# A nanobody at a helical tryptophan of acylphosphatase

A tryptophan on a helix, flanked by acidic side chains, marked the site where a nanobody was docked on acylphosphatase from an Elusimicrobiota bacterium. All structures and binding effects described here were inferred by computation, not observed.

Target sequence: MGETLICVRIIVKGRVQGIGYRWFVQEIAQQENICGYVKNNIDGSVEIVAESYQKTNIDRFIQRIKTEHDYAIIKDIEVQPLPPKNYKNFKILF

Starting nanobody: QVQLVESGGRLVQTGGSLRLSCAASGDTSSTKAMGWFRQAPGKEREFVAAINLNSGGPYYADSVAGRFTISRDNAKNTVALQMNSLKPEDTAIYYCAASLKRYLSPRSAYWGQGTQVTVSS

Structure prediction before any mutation:
Amino acid sequence: MGETLICVRIIVKGRVQGIGYRWFVQEIAQQENICGYVKNNIDGSVEIVAESYQKTNIDRFIQRIKTEHDYAIIKDIEVQPLPPKNYKNFKILF
Amino acid sequence: QVQLVESGGRLVQTGGSLRLSCAASGDTSSTKAMGWFRQAPGKEREFVAAINLNSGGPYYADSVAGRFTISRDNAKNTVALQMNSLKPEDTAIYYCAASLKRYLSPRSAYWGQGTQVTVSS
């Protein structure tokens, strides 16, 4: 079996807190079959952990969260690999 | 096409509780999310709480999680916000919002006129 679980940490910077962005991210994650979590960082950024067996799902998820929110202003997105954690759902953390 | 009417805003003391209600009328068939934003003087509207009208899943801002509870009554087209452990920083005009998308934002399609909540020391 060639399936490899892929996990990334994504940091989204800009006008992204206080506008319902984490809920939007969770909705996109469900549509793209992404597991992990999203939370607000104290520095004003949004942190996402995204996990999937399919790289194309992660790539599409990243593009959609960058471009599809009708109010967010995305100034920067940083993506780094993480060891897989085998998440079972996608949660909003507080 | 959708009208939203808020009620329940008033003056309360710190530590108190308050329940806001939002009734939706008109053509609500395309509405996918409802919830609340608030706006304090001199600040932008900020997200407070919302509910997915299909799944019933609630979502909360960090500043209100654990203190506020959003609920809905499908038979009455009503969304309620139970606000407990109120603090002076909760003082704001609270706006009901409804969206044609599966999330709320400041660009949501429908808004009420707002209800004032004032939390005194």

Numbering runs sequentially along each chain rather than by an antibody scheme. Initially, the target's W23 was surrounded by the binder's A33, F47, A50, Y59, Y103 and L104, while CDR3 also reached the target loop carrying H69, D70 and Y71. Each step altered the baseline, the best design up to that point.

## Step 1: P to G at position 106

For the G106 variant, expected binding was far weaker than the baseline's, and the change was discarded. In CDR3, proline had rested against the target's I19 and Y71. Glycine yielded no reliable binding pose, so the explanation is tentative: it removed a nonpolar surface and probably loosened the loop.

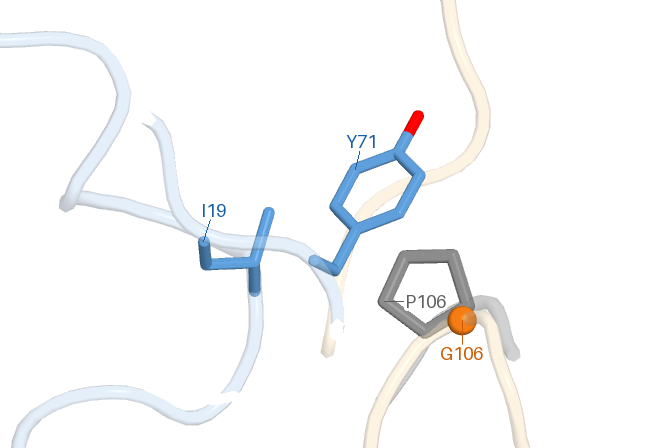
P to G at position 106, overlaid on the earlier design's pose near I19 and Y71, with the old side chain gray, the new orange and target residues blue. The close-ups each come from a single predicted structure, whose polar contacts are dashed; the discussion ignores those that don't recur across predictions.

## Step 2: N to R at position 52

With arginine here, the binder was predicted to bind more strongly, and it became the baseline. The CDR2 asparagine had only grazed the target's W23 and E27. Arginine lay against W23 and formed a salt bridge with E27, plausibly because its long stem and charged tip suit an aromatic ring beside an acid.

Other contacts shifted too. The binder's E44 paired with the target's R15, and the binder's Y59 moved a hydrogen bond from W23 to R22 and replaced framework residues Y60 and A65 against the target's F94.

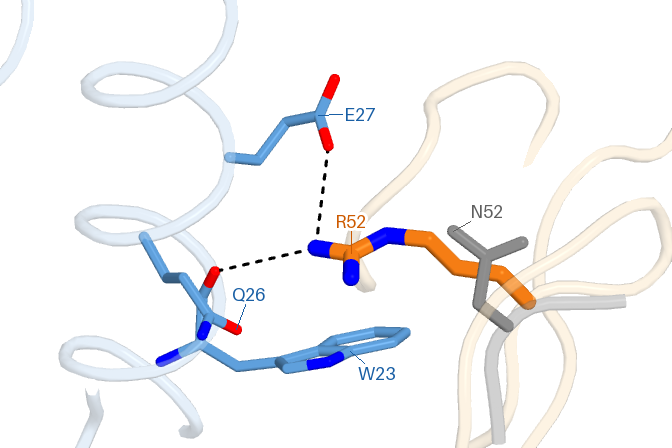
N to R at position 52, with target residues W23, Q26 and E27.

## Step 3: S to Y at position 105

Modeling suggested a large loss of affinity with tyrosine, so serine stayed. This CDR3 serine had hydrogen-bonded to both the side chain and backbone of the target's D70. Tyrosine instead leaned on H69 and D70 and bonded to the backbone of E68. Its bulky, rigid ring may have fitted poorly against this loop.

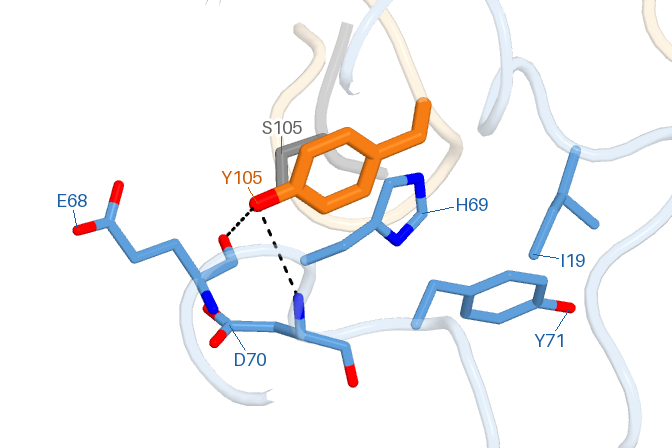
S to Y at position 105, with target residues including E68, H69 and D70.

## Step 4: P to H at position 106

The H106 variant was expected to bind more weakly than the baseline and was dropped. Histidine kept proline's contact with the target's Y71 and added I19, and the binder's K101 gained a salt bridge to D70. However, the E44–R15 pair disappeared, as did the binder's Y103 contact with E27 and S105 bond to the D70 backbone. Proline's value probably lay in shaping CDR3.

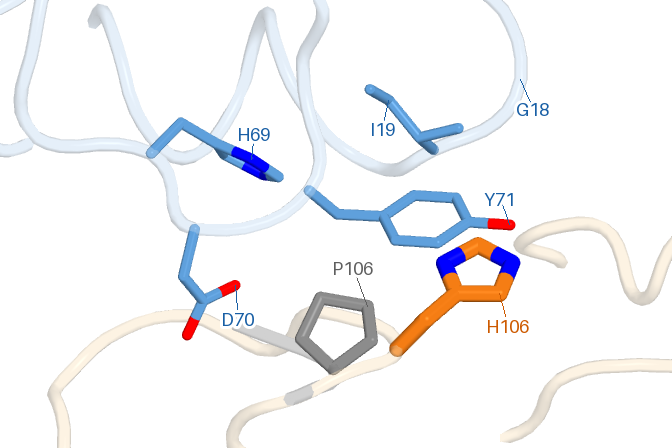
P to H at position 106, with target residues including I19 and Y71.

## Step 5: L to V at position 104

Given valine, the binder was predicted to bind far less strongly, and leucine was retained. In CDR3, leucine had only brushed the target's I19, W23 and H69. Valine actually packed against W23, although the binder's S105 lost its bond to the D70 backbone. These contacts did not explain so large a decline.

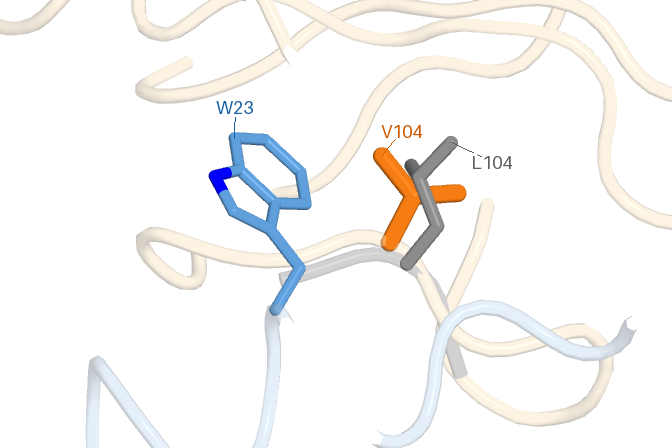
L to V at position 104, with target residue W23.

## Step 6: L to I at position 104

Modeling indicated that the binder gained affinity with isoleucine, which entered the baseline. The new side chain touched the target's W23 and H69 only lightly and no longer reached I19, leaving the gain unexplained by contacts. Isoleucine combines leucine's size with valine's branching near the backbone, a combination that may have suited the loop.

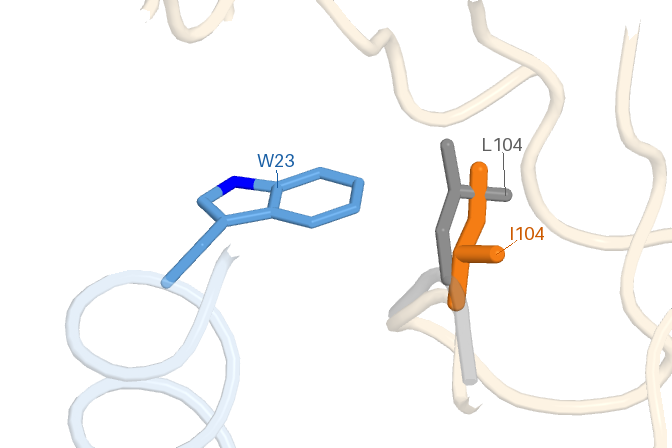
L to I at position 104, with target residue W23.

## Step 7: Y to Q at position 59

For the Q59 variant, expected binding fell below the baseline's, so tyrosine remained. The CDR2 tyrosine had packed against the target's W23 and I92 and hydrogen-bonded to R22. Glutamine kept both packing partners but lost the bond. A flexible amide was probably a poorer cover for this largely nonpolar patch than a flat ring.

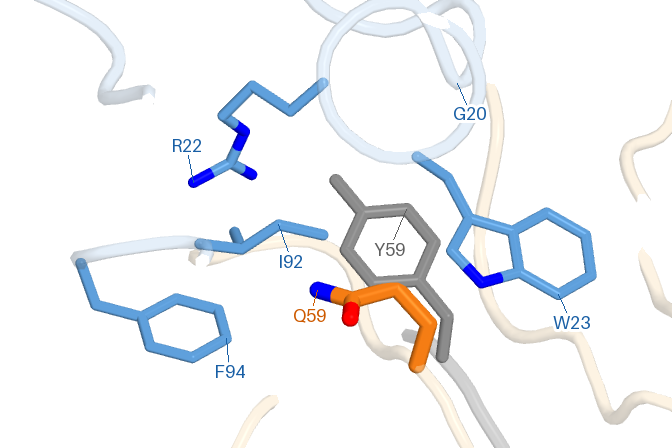
Y to Q at position 59, with target residues including R22, W23 and I92.

## Step 8: Y to I at position 103

With isoleucine at this CDR3 position, the binder was predicted to bind less strongly, and the change was rejected. Both side chains met W23, F24 and E27 on the target helix. Yet the binder's A33 left W23, and S105 lost both hydrogen bonds to D70, merely resting against it. The tyrosine ring may have helped position other parts of the binder.

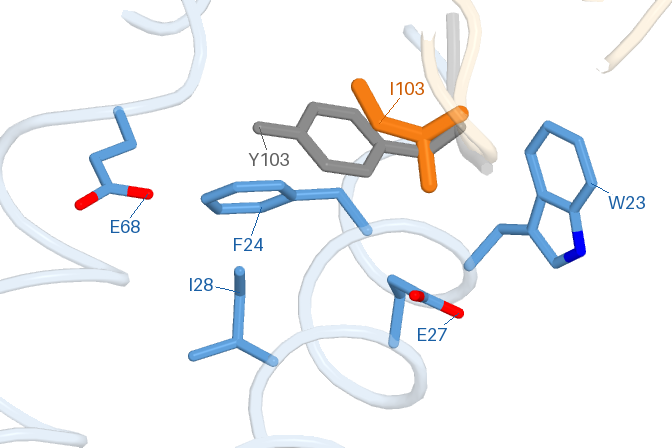
Y to I at position 103, with target residues including W23, F24 and E27.

## Step 9: R to N at position 52

Modeling suggested that affinity fell on returning to asparagine, so arginine was kept. Packing against the target's W23 and the salt bridge to E27 gave way to a glancing contact with E27. The binder's F47 gained contact with W23, apparently without compensating. The reversal supported the inference from step 2.

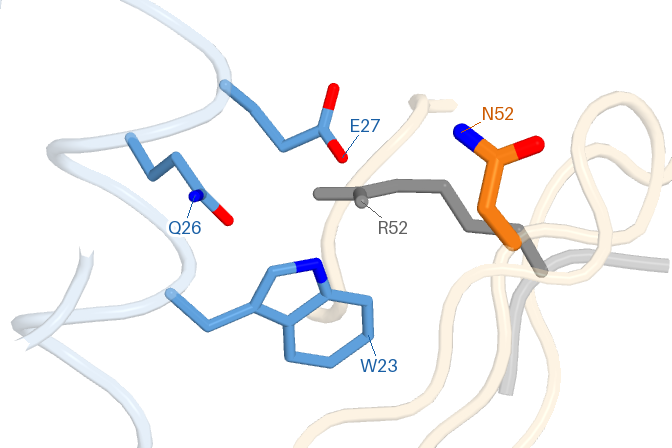
R to N at position 52, with target residues W23, Q26 and E27.

## Step 10: A to F at position 33

Expected binding for the F33 variant was much weaker than the baseline's, and alanine stayed. Its methyl group in CDR1 had sat directly against the target's W23. With phenylalanine, no dependable pose emerged. Crowding was a plausible but unconfirmed cause, since the new ring may have claimed the space that W23 needed.

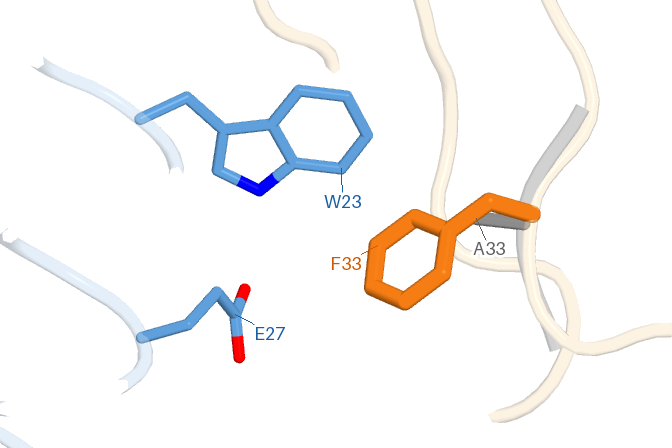
A to F at position 33, with target residues W23 and E27.

## Step 11: S to M at position 105

Carrying methionine, the binder was predicted to bind about as strongly, and the baseline was left unchanged. Serine's two hydrogen bonds to the target's D70 were exchanged for packing against H69 and D70. Those bonds therefore seemed replaceable, and a flexible chain may have settled where tyrosine's ring could not.

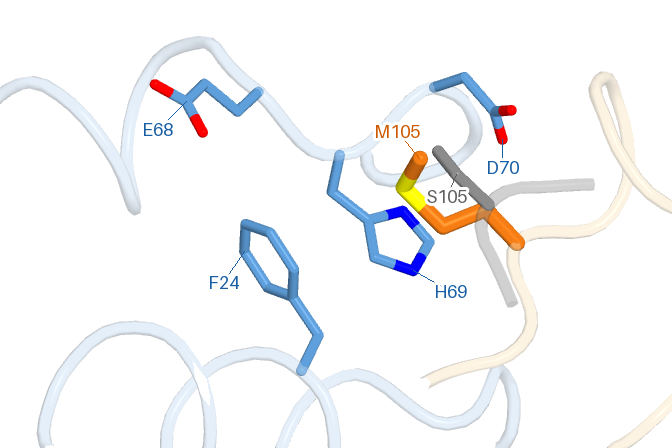
S to M at position 105, with target residues including H69 and D70.

## Step 12: Y to H at position 103

Modeling pointed to a steep loss of affinity with histidine, which was not adopted. It still met the target's W23 and F24 but no longer packed against E27, and the binder's S105 lost its bond to the D70 backbone. A smaller, more polar ring apparently could not replace tyrosine's broad face.

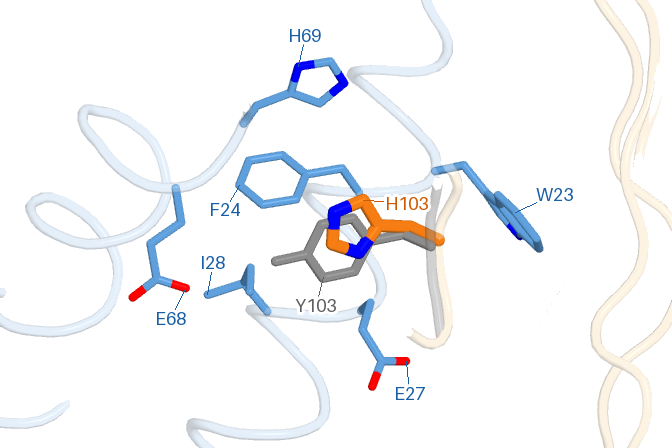
Y to H at position 103, with target residues including W23, F24 and E27.

## Step 13: R to G at position 52

For the G52 variant, expected binding was far below the baseline's, so arginine again stayed. Glycine made no lasting contact, giving up the target's W23 and E27. The binder's F47 met W23, and Y59 switched its hydrogen bonding from R22 to Q26 and E27. Neither adjustment appeared to replace the missing side chain.

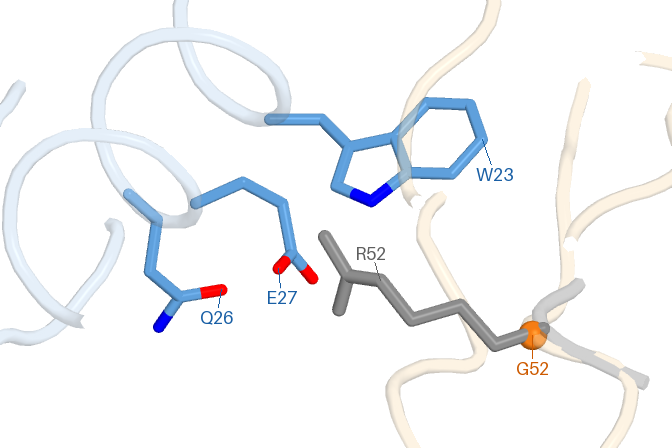
R to G at position 52, with target residues W23, Q26 and E27.

## Step 14: I to V at position 51

With valine at this CDR2 position, the binder was predicted to bind about equally well, and isoleucine was left in place. Both residues only skimmed the target's W23, so removing one methyl group probably mattered little to the interface.

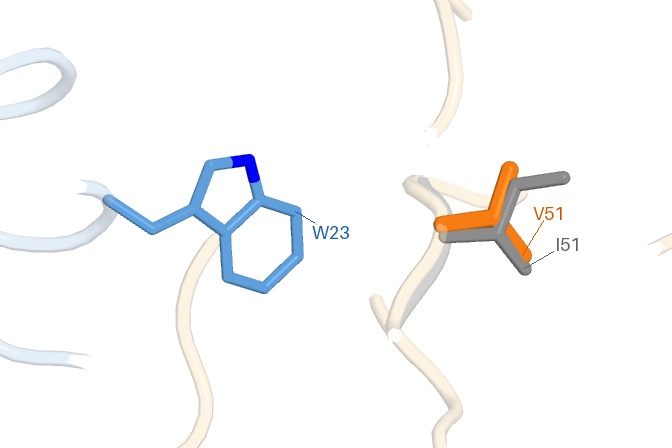
I to V at position 51, with target residue W23.

## Step 15: Y to S at position 103

Modeling suggested that the binder lost much of its affinity with serine, and tyrosine was retained. Serine contacted the target's W23 and F24 but not E27, and the binder's S105 lost both bonds to D70. Like histidine, it lacked the E27 packing that isoleucine had preserved with a milder predicted loss, suggesting that nonpolar bulk mattered here.

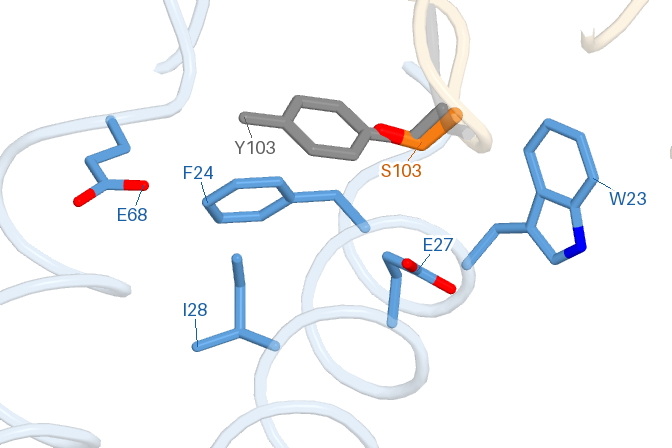
Y to S at position 103, with target residues including W23, F24 and E27.

## Step 16: Y to F at position 59

The F59 variant was expected to bind more strongly and became the baseline. Removing the hydroxyl cost the hydrogen bond to the target's R22, but the ring now packed against R22 and F94 as well as W23 and I92. Together with the glutamine result, this suggested that the aromatic surface mattered more than the bond.

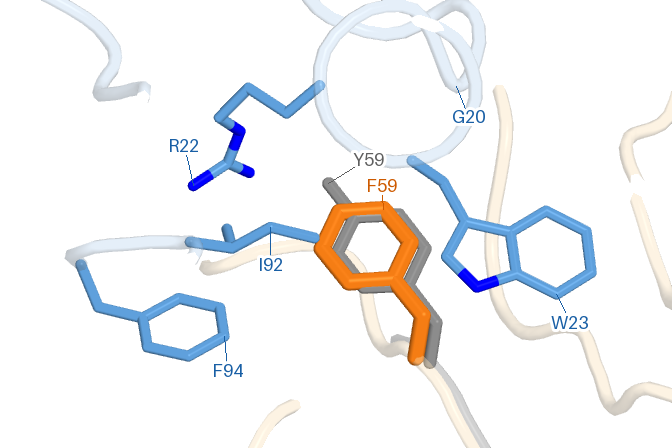
Y to F at position 59, with target residues including R22, W23, I92 and F94.

## Step 17: R to M at position 102

Given methionine, the binder was predicted to bind less strongly, so arginine remained. This CDR3 arginine had both packed against the target's E27 and formed a salt bridge with it. Methionine preserved only the packing, which implicated the lost positive charge.

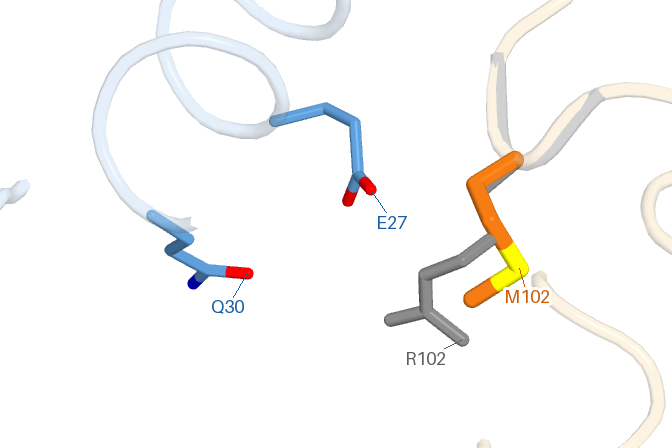
R to M at position 102, with target residues E27 and Q30.

## Step 18: R to Y at position 107

Modeling indicated lower affinity with tyrosine, and the change was set aside. The CDR3 arginine had lain near the target's like-charged R15, but its side chain also bonded to the D70 backbone. Tyrosine removed the repulsion, kept the binder's backbone bond and packing with D70, and added Y71. Losing the side-chain hydrogen bond may have outweighed those benefits.

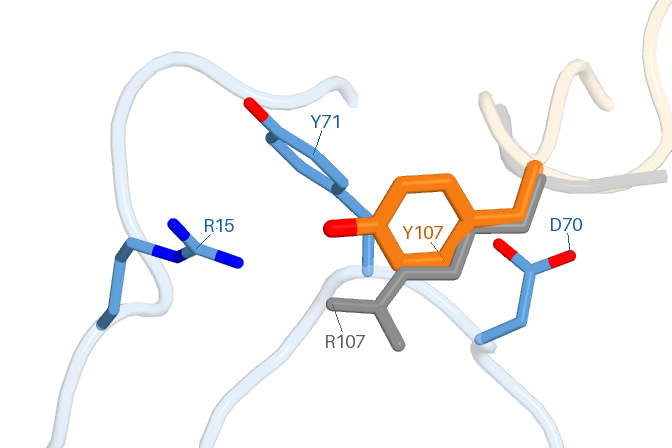
R to Y at position 107, with target residues R15, D70 and Y71.

## The resulting design

The best design came from step 16 and combined N to R at position 52, L to I at position 104 and Y to F at position 59. Its interface was modeled with confidence, and its predicted binding was far stronger than the starting nanobody's.

Final nanobody: QVQLVESGGRLVQTGGSLRLSCAASGDTSSTKAMGWFRQAPGKEREFVAAIRLNSGGPFYADSVAGRFTISRDNAKNTVALQMNSLKPEDTAIYYCAASLKRYISPRSAYWGQGTQVTVSS

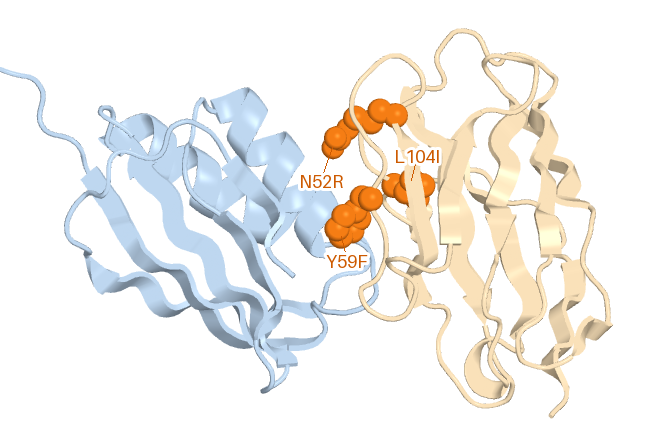
The whole final complex, with the target pale blue, the binder pale orange and side chains differing from the start as orange spheres.

## What the target asked of a binder

The predictions favored enclosing the target's W23 with a small residue at binder position 33 and aromatic rings at 59 and 103, phenylalanine and tyrosine respectively. They favored arginines at 52 and 102 to pair with the target's E27. Along the target's D70 loop, they preferred proline at binder position 106, arginine at 107 and either serine or methionine at 105. Isoleucine did best at 104, for unclear reasons. The framework's F47, E44 and D62 engaged the target's G18–G20 loop, R15 and R22 respectively, but were never varied.

The predictions argued against bulky rings at binder positions 33 and 105, valine at 104, glutamine at 59, smaller side chains at 103, replacing the proline at 106, and giving up the arginines at 52, 102 or 107.